Student: The target is a bacterial DUF3467 domain-containing protein.

Target sequence: MEQEAKSQQIQMQADEMTLQGKYSNLVKITHTSEEFWLDFIAILPEPRVGKLLSRVIVSPAHAKRILRVLHENIRKYEETFGGIKESAEPSPKVEIVH

Starting minibinder: SDNEEHISYVADRGNEINITIRRLPDGIVEIEVRARGAGRDEPTIATVRVRPGEPVTIRVTFSPDMAIVIFMQVN

Predicted structure:
């Protein structure tokens, strides 16, 4: 496939599976000094297992820009559709066995 | 930093788990777990110190029907 770059336009190319997208209900974020890893995971109802759907690796600066754009888009969403509701839950219990 | 690692888990219900792993001067590994239920400001915090390579199981229970179990081994 060829990218159209003659006038510095960016042409998006994606296969059918990528265009369908994946639903994630758990994200794992870790970093080093050089990279942020964004792991998108699906916790399946049966069996109860986490499946890694996609790992996206970005620079720290890019992660910061992603955060800014996401925050701005959430703000615009809430202005249009009302506040996003999140259920309050009890304080969690943490147990460590070693 | 080189002596700290950070791992964050965020579920779509808004539950958060933040783990900080530190290597102490004597080679002991300190694992701090901060867990926050959806819509809460204050985390539940637990800390353990282990030797490198010692297997660790972390269970974070958010409700009777929801727990996340993390198995780790830090070298």
């Amino acid at each position: 496939m060829e990218q159209e770059a003659k006038s510095q336009q960016i042409q998006m190319q994606a296969d059918e599976m990528t265009l369908q997208g994946k639903y994630s209900n758990l994200v794992k974020i870790t970093h080093t000094s050089e990279e942020f890893w964004l792991d998108f995971i699906a916790i399946l109802p049966e069996p109860r297992v986490g499946k890694l759907l996609s790992r996206v690796i970005v620079s720290p600066a890019h992660a910061k820009r992603i955060l800014r754009v996401l925050h701005e888009n959430i703000r615009k969403y809430e202005e249009t559709f009302g506040g996003i509701k999140e259920s309050a839950e009890p304080s969690p219990k943490v147990e460590i066995v070693h | 930093s080189d002596n700290e690692e950070h791992i964050s888990y965020v579920a779509d219900r808004g539950n958060e788990i933040n783990i900080t792993i530190r290597r102490l001067p004597d080679g002991i590994v300190e694992i701090e777990v901060r867990a926050r239920g959806a819509g809460r400001d204050e985390p539940t915090i637990a800390t353990v110190r282990v030797r490198p390579g010692e297997p660790v199981t972390i269970r974070v229970t958010f409700s009777p029907d929801m727990a996340i179990v993390i198995f780790m081994q830090v070298n």

Tutor: All structures and binding effects here are predictions from modelled interfaces, not measurements.

Student: I only have budget for variants that improve binding. Does the binder with R13K and A35M qualify?

Tutor: It doesn't; predicted binding goes down. In the starting design, the incumbent for now, loop residue Arg13 forms a salt bridge with the target's Glu89, and Ala35 in strand 3 rests against its Pro92. Lysine has a shorter reach and methionine needs more room, but the variant's placement is too uncertain to say which matters.

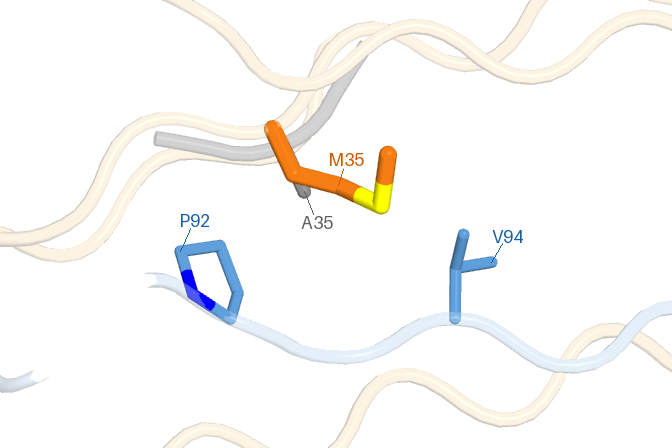
The A35M edit beside target Pro92 and Val94, with the old side chain gray, the new one orange and target residues blue. In every panel, a dashed line is a polar contact in that particular model; some don't hold up in repeat predictions, and the text doesn't count them.

Student: Would D12T, V56I and T57L together tighten or loosen the grip on the target?

Tutor: Loosen it, by prediction. The binder's Asp12, in a loop, hydrogen-bonds to target Tyr23 and pairs backbones with Asn25. In binder strand 5, Thr57 pairs with target Val97, while Val56 only grazes the target. No reliable arrangement emerges for the variant, so the cause stays open.

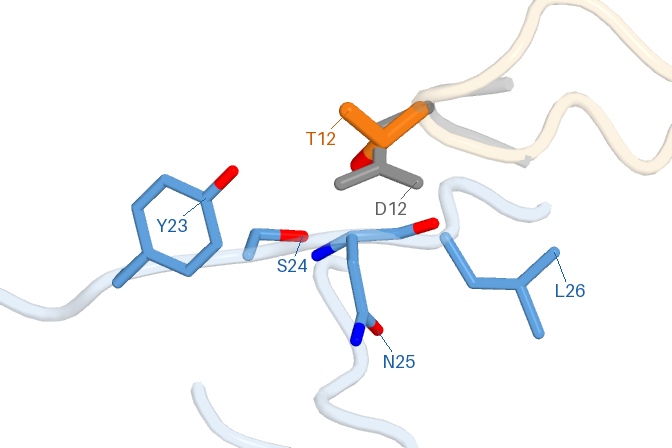
The D12T edit with target Tyr23, Ser24, Asn25 and Leu26.

Student: Rank Y9F plus A67Q against the incumbent: which binds more strongly?

Tutor: The incumbent is predicted to. Its Tyr9, in strand 1, lies against target Leu26 and Lys28, whereas Ala67 in strand 6 makes no lasting contact. That makes Y9F the likelier suspect, though the new contacts are unresolved.

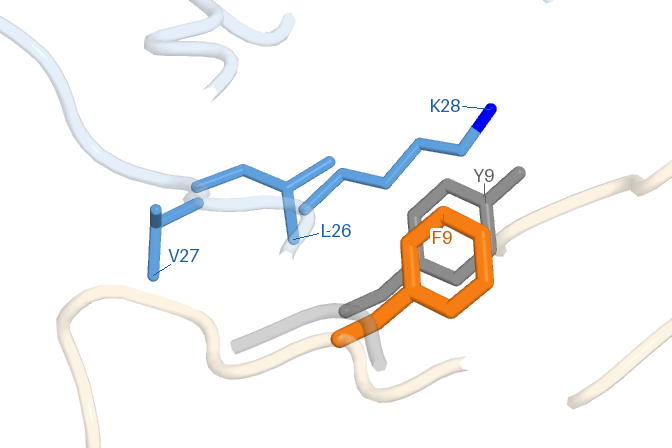
The Y9F edit with target Leu26, Val27 and Lys28.

Student: What do V33Q and F62Y do to the strength of the complex?

Tutor: They weaken it in the model. The binder's Val33 in strand 3 touches target Val94, and its Phe62 in strand 5 touches target Pro92. Both edits bring polar groups to nonpolar contacts, which may be costly, but the variant cannot be placed dependably.

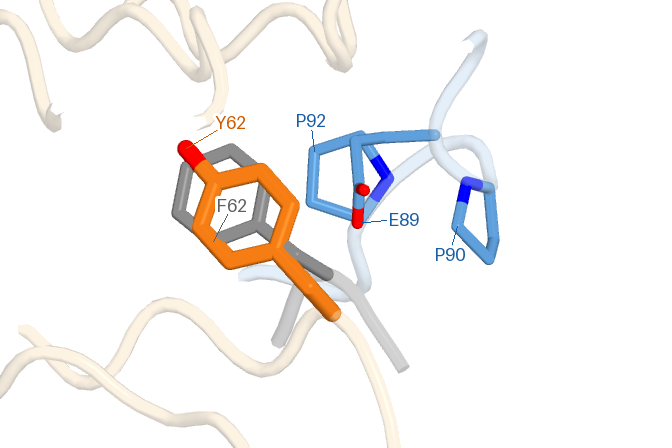
The F62Y edit near target Glu89, Pro90 and Pro92.

Student: Judge Y9F on its own: does binding drop?

Tutor: Yes, it is expected to drop, so this edit needs no help from A67Q to do harm. The ring that met target Leu26 and Lys28 remains, and only the hydroxyl goes. With no hydrogen bond seen for that hydroxyl and no clear geometry for the variant, the contacts don't explain the loss.

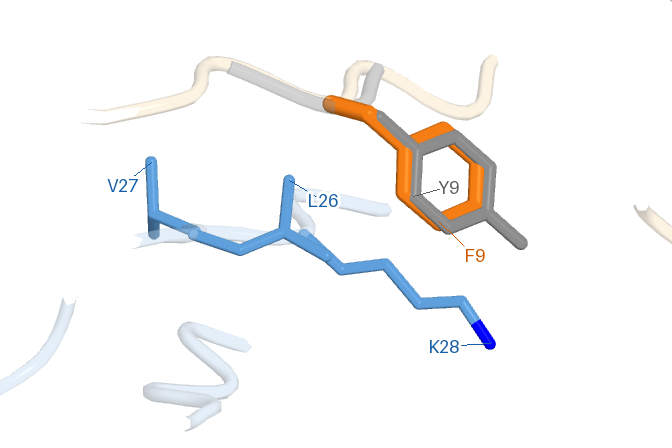
The lone Y9F edit beside target Leu26, Val27 and Lys28.

Student: Is the interaction likely to be reinforced by I58Y?

Tutor: No, it is predicted to be undermined. Ile58, in binder strand 5, nestles against target Ile96. A large ring with a polar tip may fit poorly between these aliphatic surfaces, though the model leaves its position unsettled.

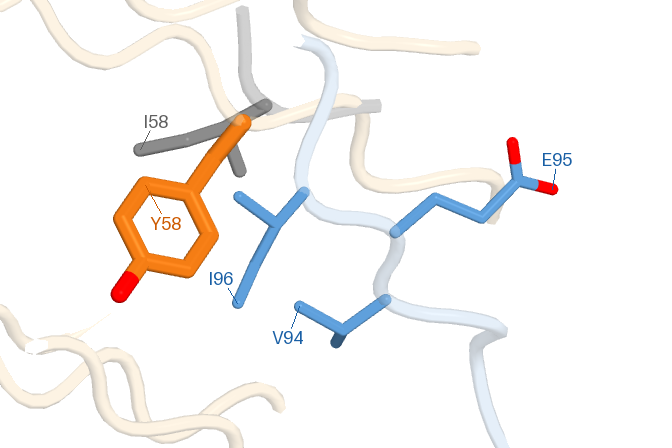
The I58Y edit with target Val94, Glu95 and Ile96.

Student: Does the combination of V10A, A35M and I58V earn a place in my budget?

Tutor: It doesn't; computed binding falls. The binder's Val10 pairs backbones with target Val27, and alanine is less inclined to form a strand. I58V trims the side chain facing target Ile96, while A35M again adds bulk by Pro92. Without a trustworthy structure, none can be singled out.

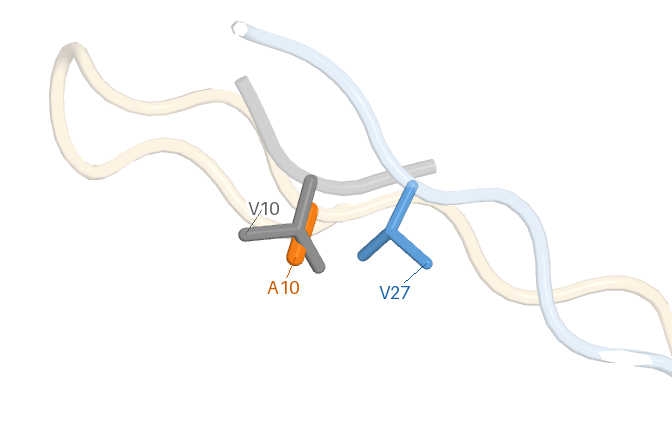
The V10A edit opposite target Val27.

Student: Would F62W tighten or loosen the grip?

Tutor: Tighten it greatly, the prediction says, and this becomes the incumbent. Trp62 lies on target Pro92 as phenylalanine did, and its broader ring plausibly covers the proline better. The binder's Val60 now reaches Pro92 too, and Arg13 settles against target Glu89, although Asn15 loses its hydrogen bond to that glutamate.

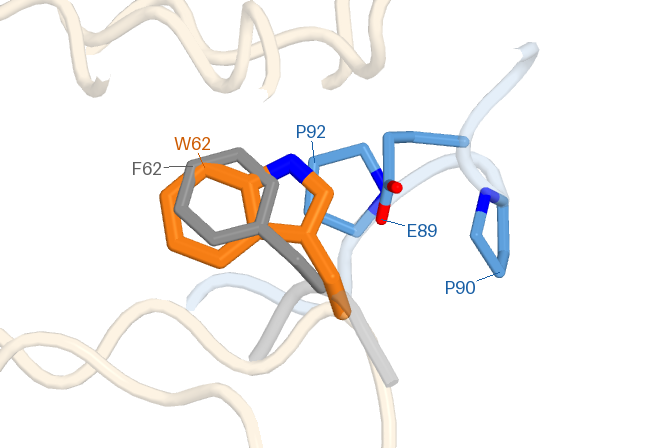
The F62W edit with target Glu89, Pro90 and Pro92.

Student: Which binds more strongly, A46G or the incumbent?

Tutor: Neither; they look equivalent in the model. Ala46, in binder strand 4, contacts target Val94 and Ile96, and glycine scarcely reaches them. The methyl group apparently contributes little, and the incumbent stays.

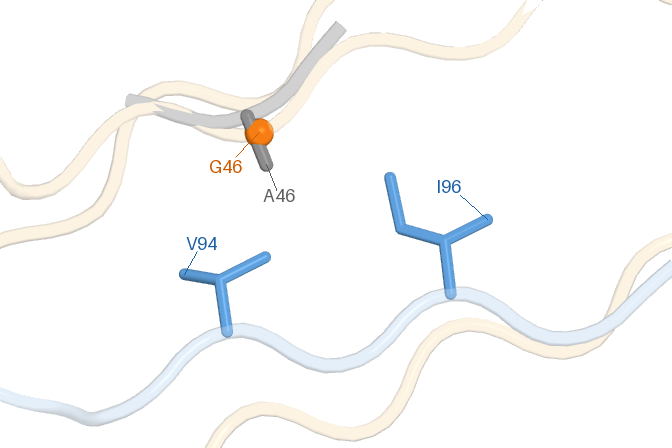
The A46G edit facing target Val94 and Ile96.

Student: What does A38S do to the strength of the complex?

Tutor: Nothing notable is predicted. This binder loop position keeps its backbone bond and packing with target Glu89, and serine adds a hydrogen bond to the backbone of target Ser87. The binder's Asn15 also regains its bond to Glu89, and Trp62 reaches target Pro90. New polar bonds may merely replace bonds to water. The edit is not kept.

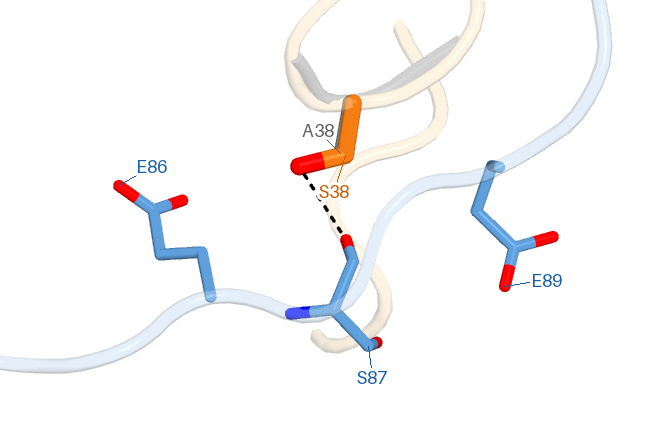
The A38S edit near target Glu86, Ser87 and Glu89.

Student: Judge N15L: does binding drop?

Tutor: Yes, predicted binding drops sharply. Asn15, in binder strand 2, only brushes target Glu89, while leucine leans on target Pro92. The binder's Trp62 gains contact with Glu89, but Val60 loses its packing on Pro92 and Ala38 its packing on Glu89. Leucine seems to disturb an arrangement that suited its neighbours.

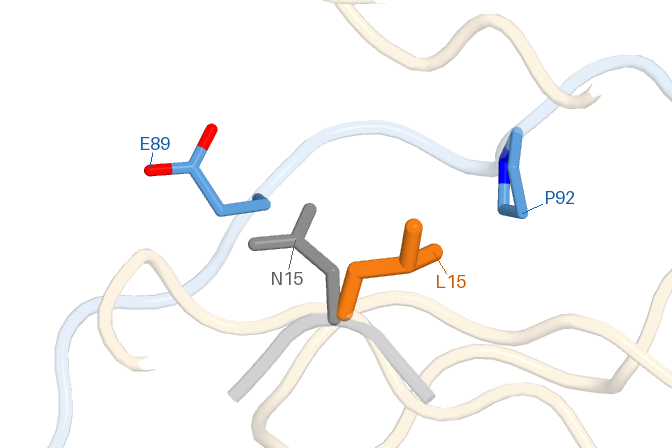
The N15L edit with target Glu89 and Pro92.

Student: Are D12Q, P55G and V60N likely to reinforce the interaction?

Tutor: No, they are expected to undermine it badly. The binder's Gln12 retains the bonds to target Tyr23 and Asn25, and loop position 55 stays peripheral, though glycine may make it floppier. Asn60 gives up valine's packing against target Pro92 and Val94, and binder His6 loses its bond to target Thr30. I suspect the polar residue at 60 most, but it isn't isolated.

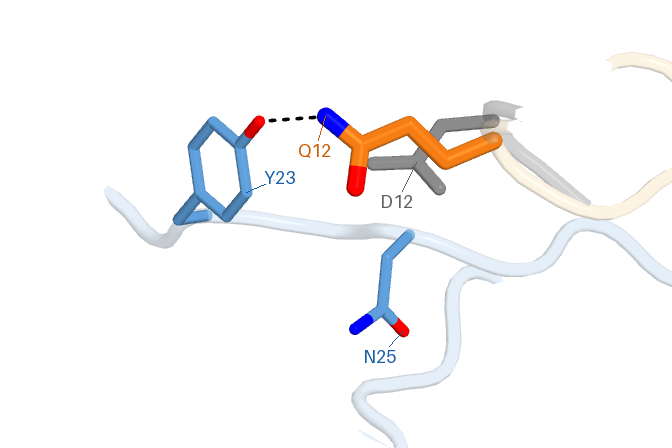
The D12Q edit beside target Tyr23 and Asn25.

Student: On my improvements-only budget, does I7E with D12N qualify?

Tutor: It doesn't; modelled binding declines. In binder strand 1, Glu7 keeps isoleucine's contact with target Lys28, adds a salt bridge to it and touches Thr30. The binder's Asn12 preserves the contacts with target Tyr23 and Asn25. The contacts don't account for the decline, though glutamate does favor strands less than isoleucine.

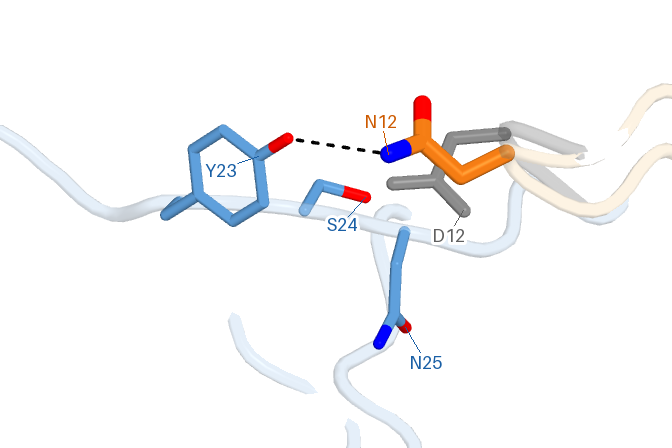
The D12N edit with target Tyr23, Ser24 and Asn25.

Student: Would A11D and V50I tighten or loosen the grip?

Tutor: Tighten it, as computed, so both join F62W in the incumbent. Binder position 11, in strand 1, hardly meets target Asn25 and Leu26 before or after. Ile50, in strand 4, sits against target His98 as valine did, perhaps more snugly. Binder Asp12 even loses its bond to target Tyr23, so the source of the gain is unclear.

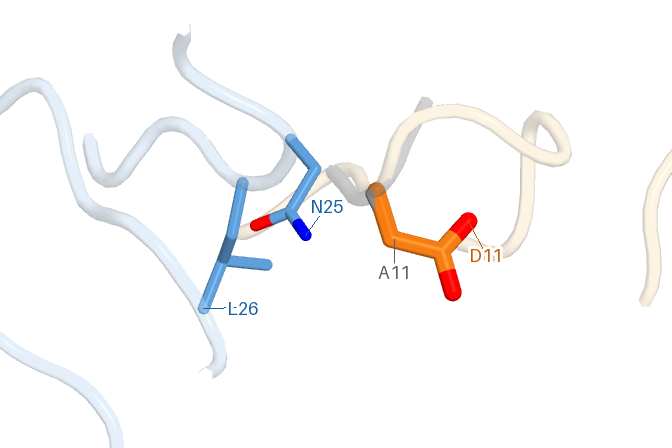
The A11D edit near target Asn25 and Leu26.

Student: How does V10Y rank against the incumbent?

Tutor: The incumbent is predicted to bind far more strongly. The binder's Tyr10 keeps the backbone pairing with target Val27 and adds side-chain contact there. Further along, binder His6 trades its bond to target Thr30 for backbone pairing with His31, and binder Glu5 meets Thr30. The bulky ring may strain the strand's fit despite these added contacts.

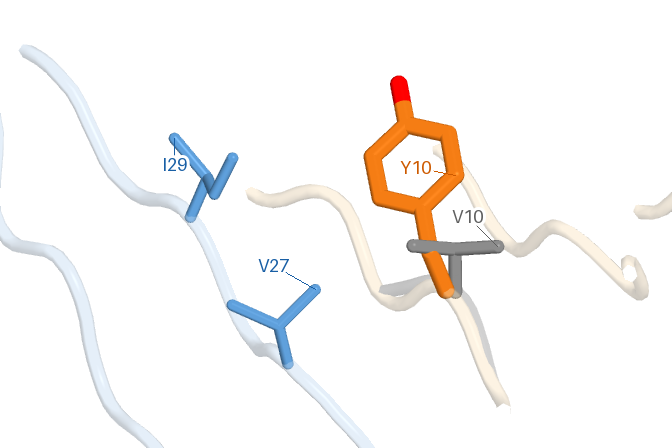
The V10Y edit with target Val27 and Ile29.

Student: What do D12A, S63R and M66Y do to the strength of the complex?

Tutor: They strengthen it in the prediction, and all are kept. The binder's Ala12 retains the backbone pairing and packing with target Asn25. Its Ser63, in strand 5, had no steady contact, whereas Arg63 lies against target Pro90 and forms a salt bridge with Glu89, which binder Arg13 relinquishes. In strand 6, methionine skimmed target Arg48 and Glu89, and Tyr66 skims Ile43 and Arg48. Arg63 is a plausible contributor, but the edits share the credit.

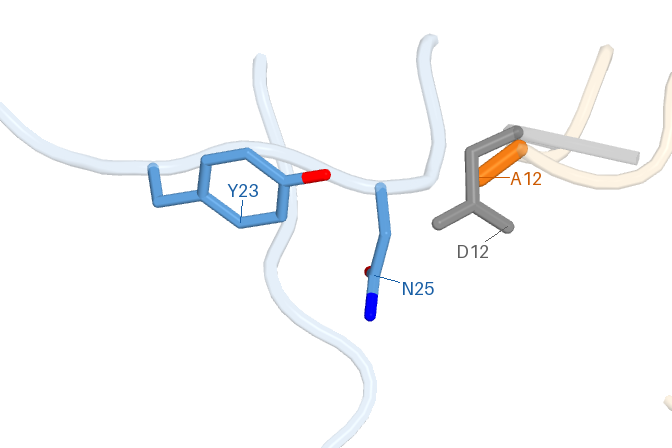
The D12A edit beside target Tyr23 and Asn25.

Student: Which design is best overall?

Tutor: This latest one, carrying A11D, D12A, V50I, F62W, S63R and M66Y. It is predicted to bind far better than the start, with a confidently modelled interface.

Final sequence: SDNEEHISYVDARGNEINITIRRLPDGIVEIEVRARGAGRDEPTIATVRIRPGEPVTIRVTWRPDYAIVIFMQVN

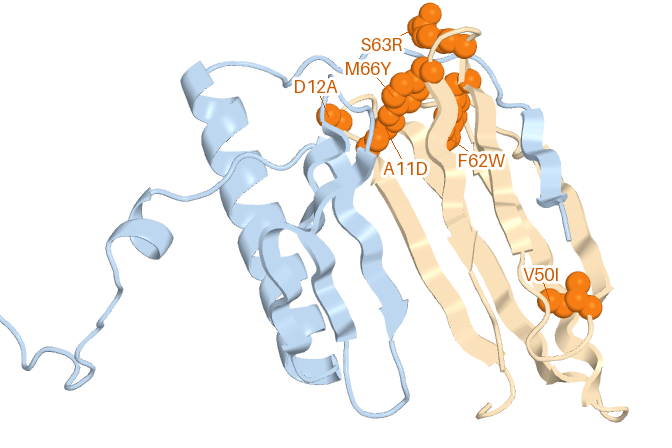
The final complex, with the target pale blue, the binder pale orange and side chains that differ from the start as orange spheres.

Student: So what does this target want from a binder?

Tutor: The predictions favor backbone pairing along two target stretches: binder strand 1 and the following loop with Asn25, Val27 and Ile29, and binder strand 5 with Lys93, Glu95 and Val97. On the first, they favor tyrosine over phenylalanine at binder position 9 and valine over tyrosine at 10, while 12 can be as small as alanine.

Along the second, the favored design meets target Pro92, Val94, Ile96 and His98 with nonpolar side chains, including binder Val33, Val48, Ile50, Ile58 and Val60. Tryptophan at binder position 62, against Pro92, is the clearest single predicted gain. Target Glu89 is met by polar partners, binder Asn15 and Arg63.

The predictions argue against leucine at binder position 15, tyrosine at 58 and, less certainly, polar replacements at 33 and 60. They also caution that an added hydrogen bond or salt bridge need not make a better design.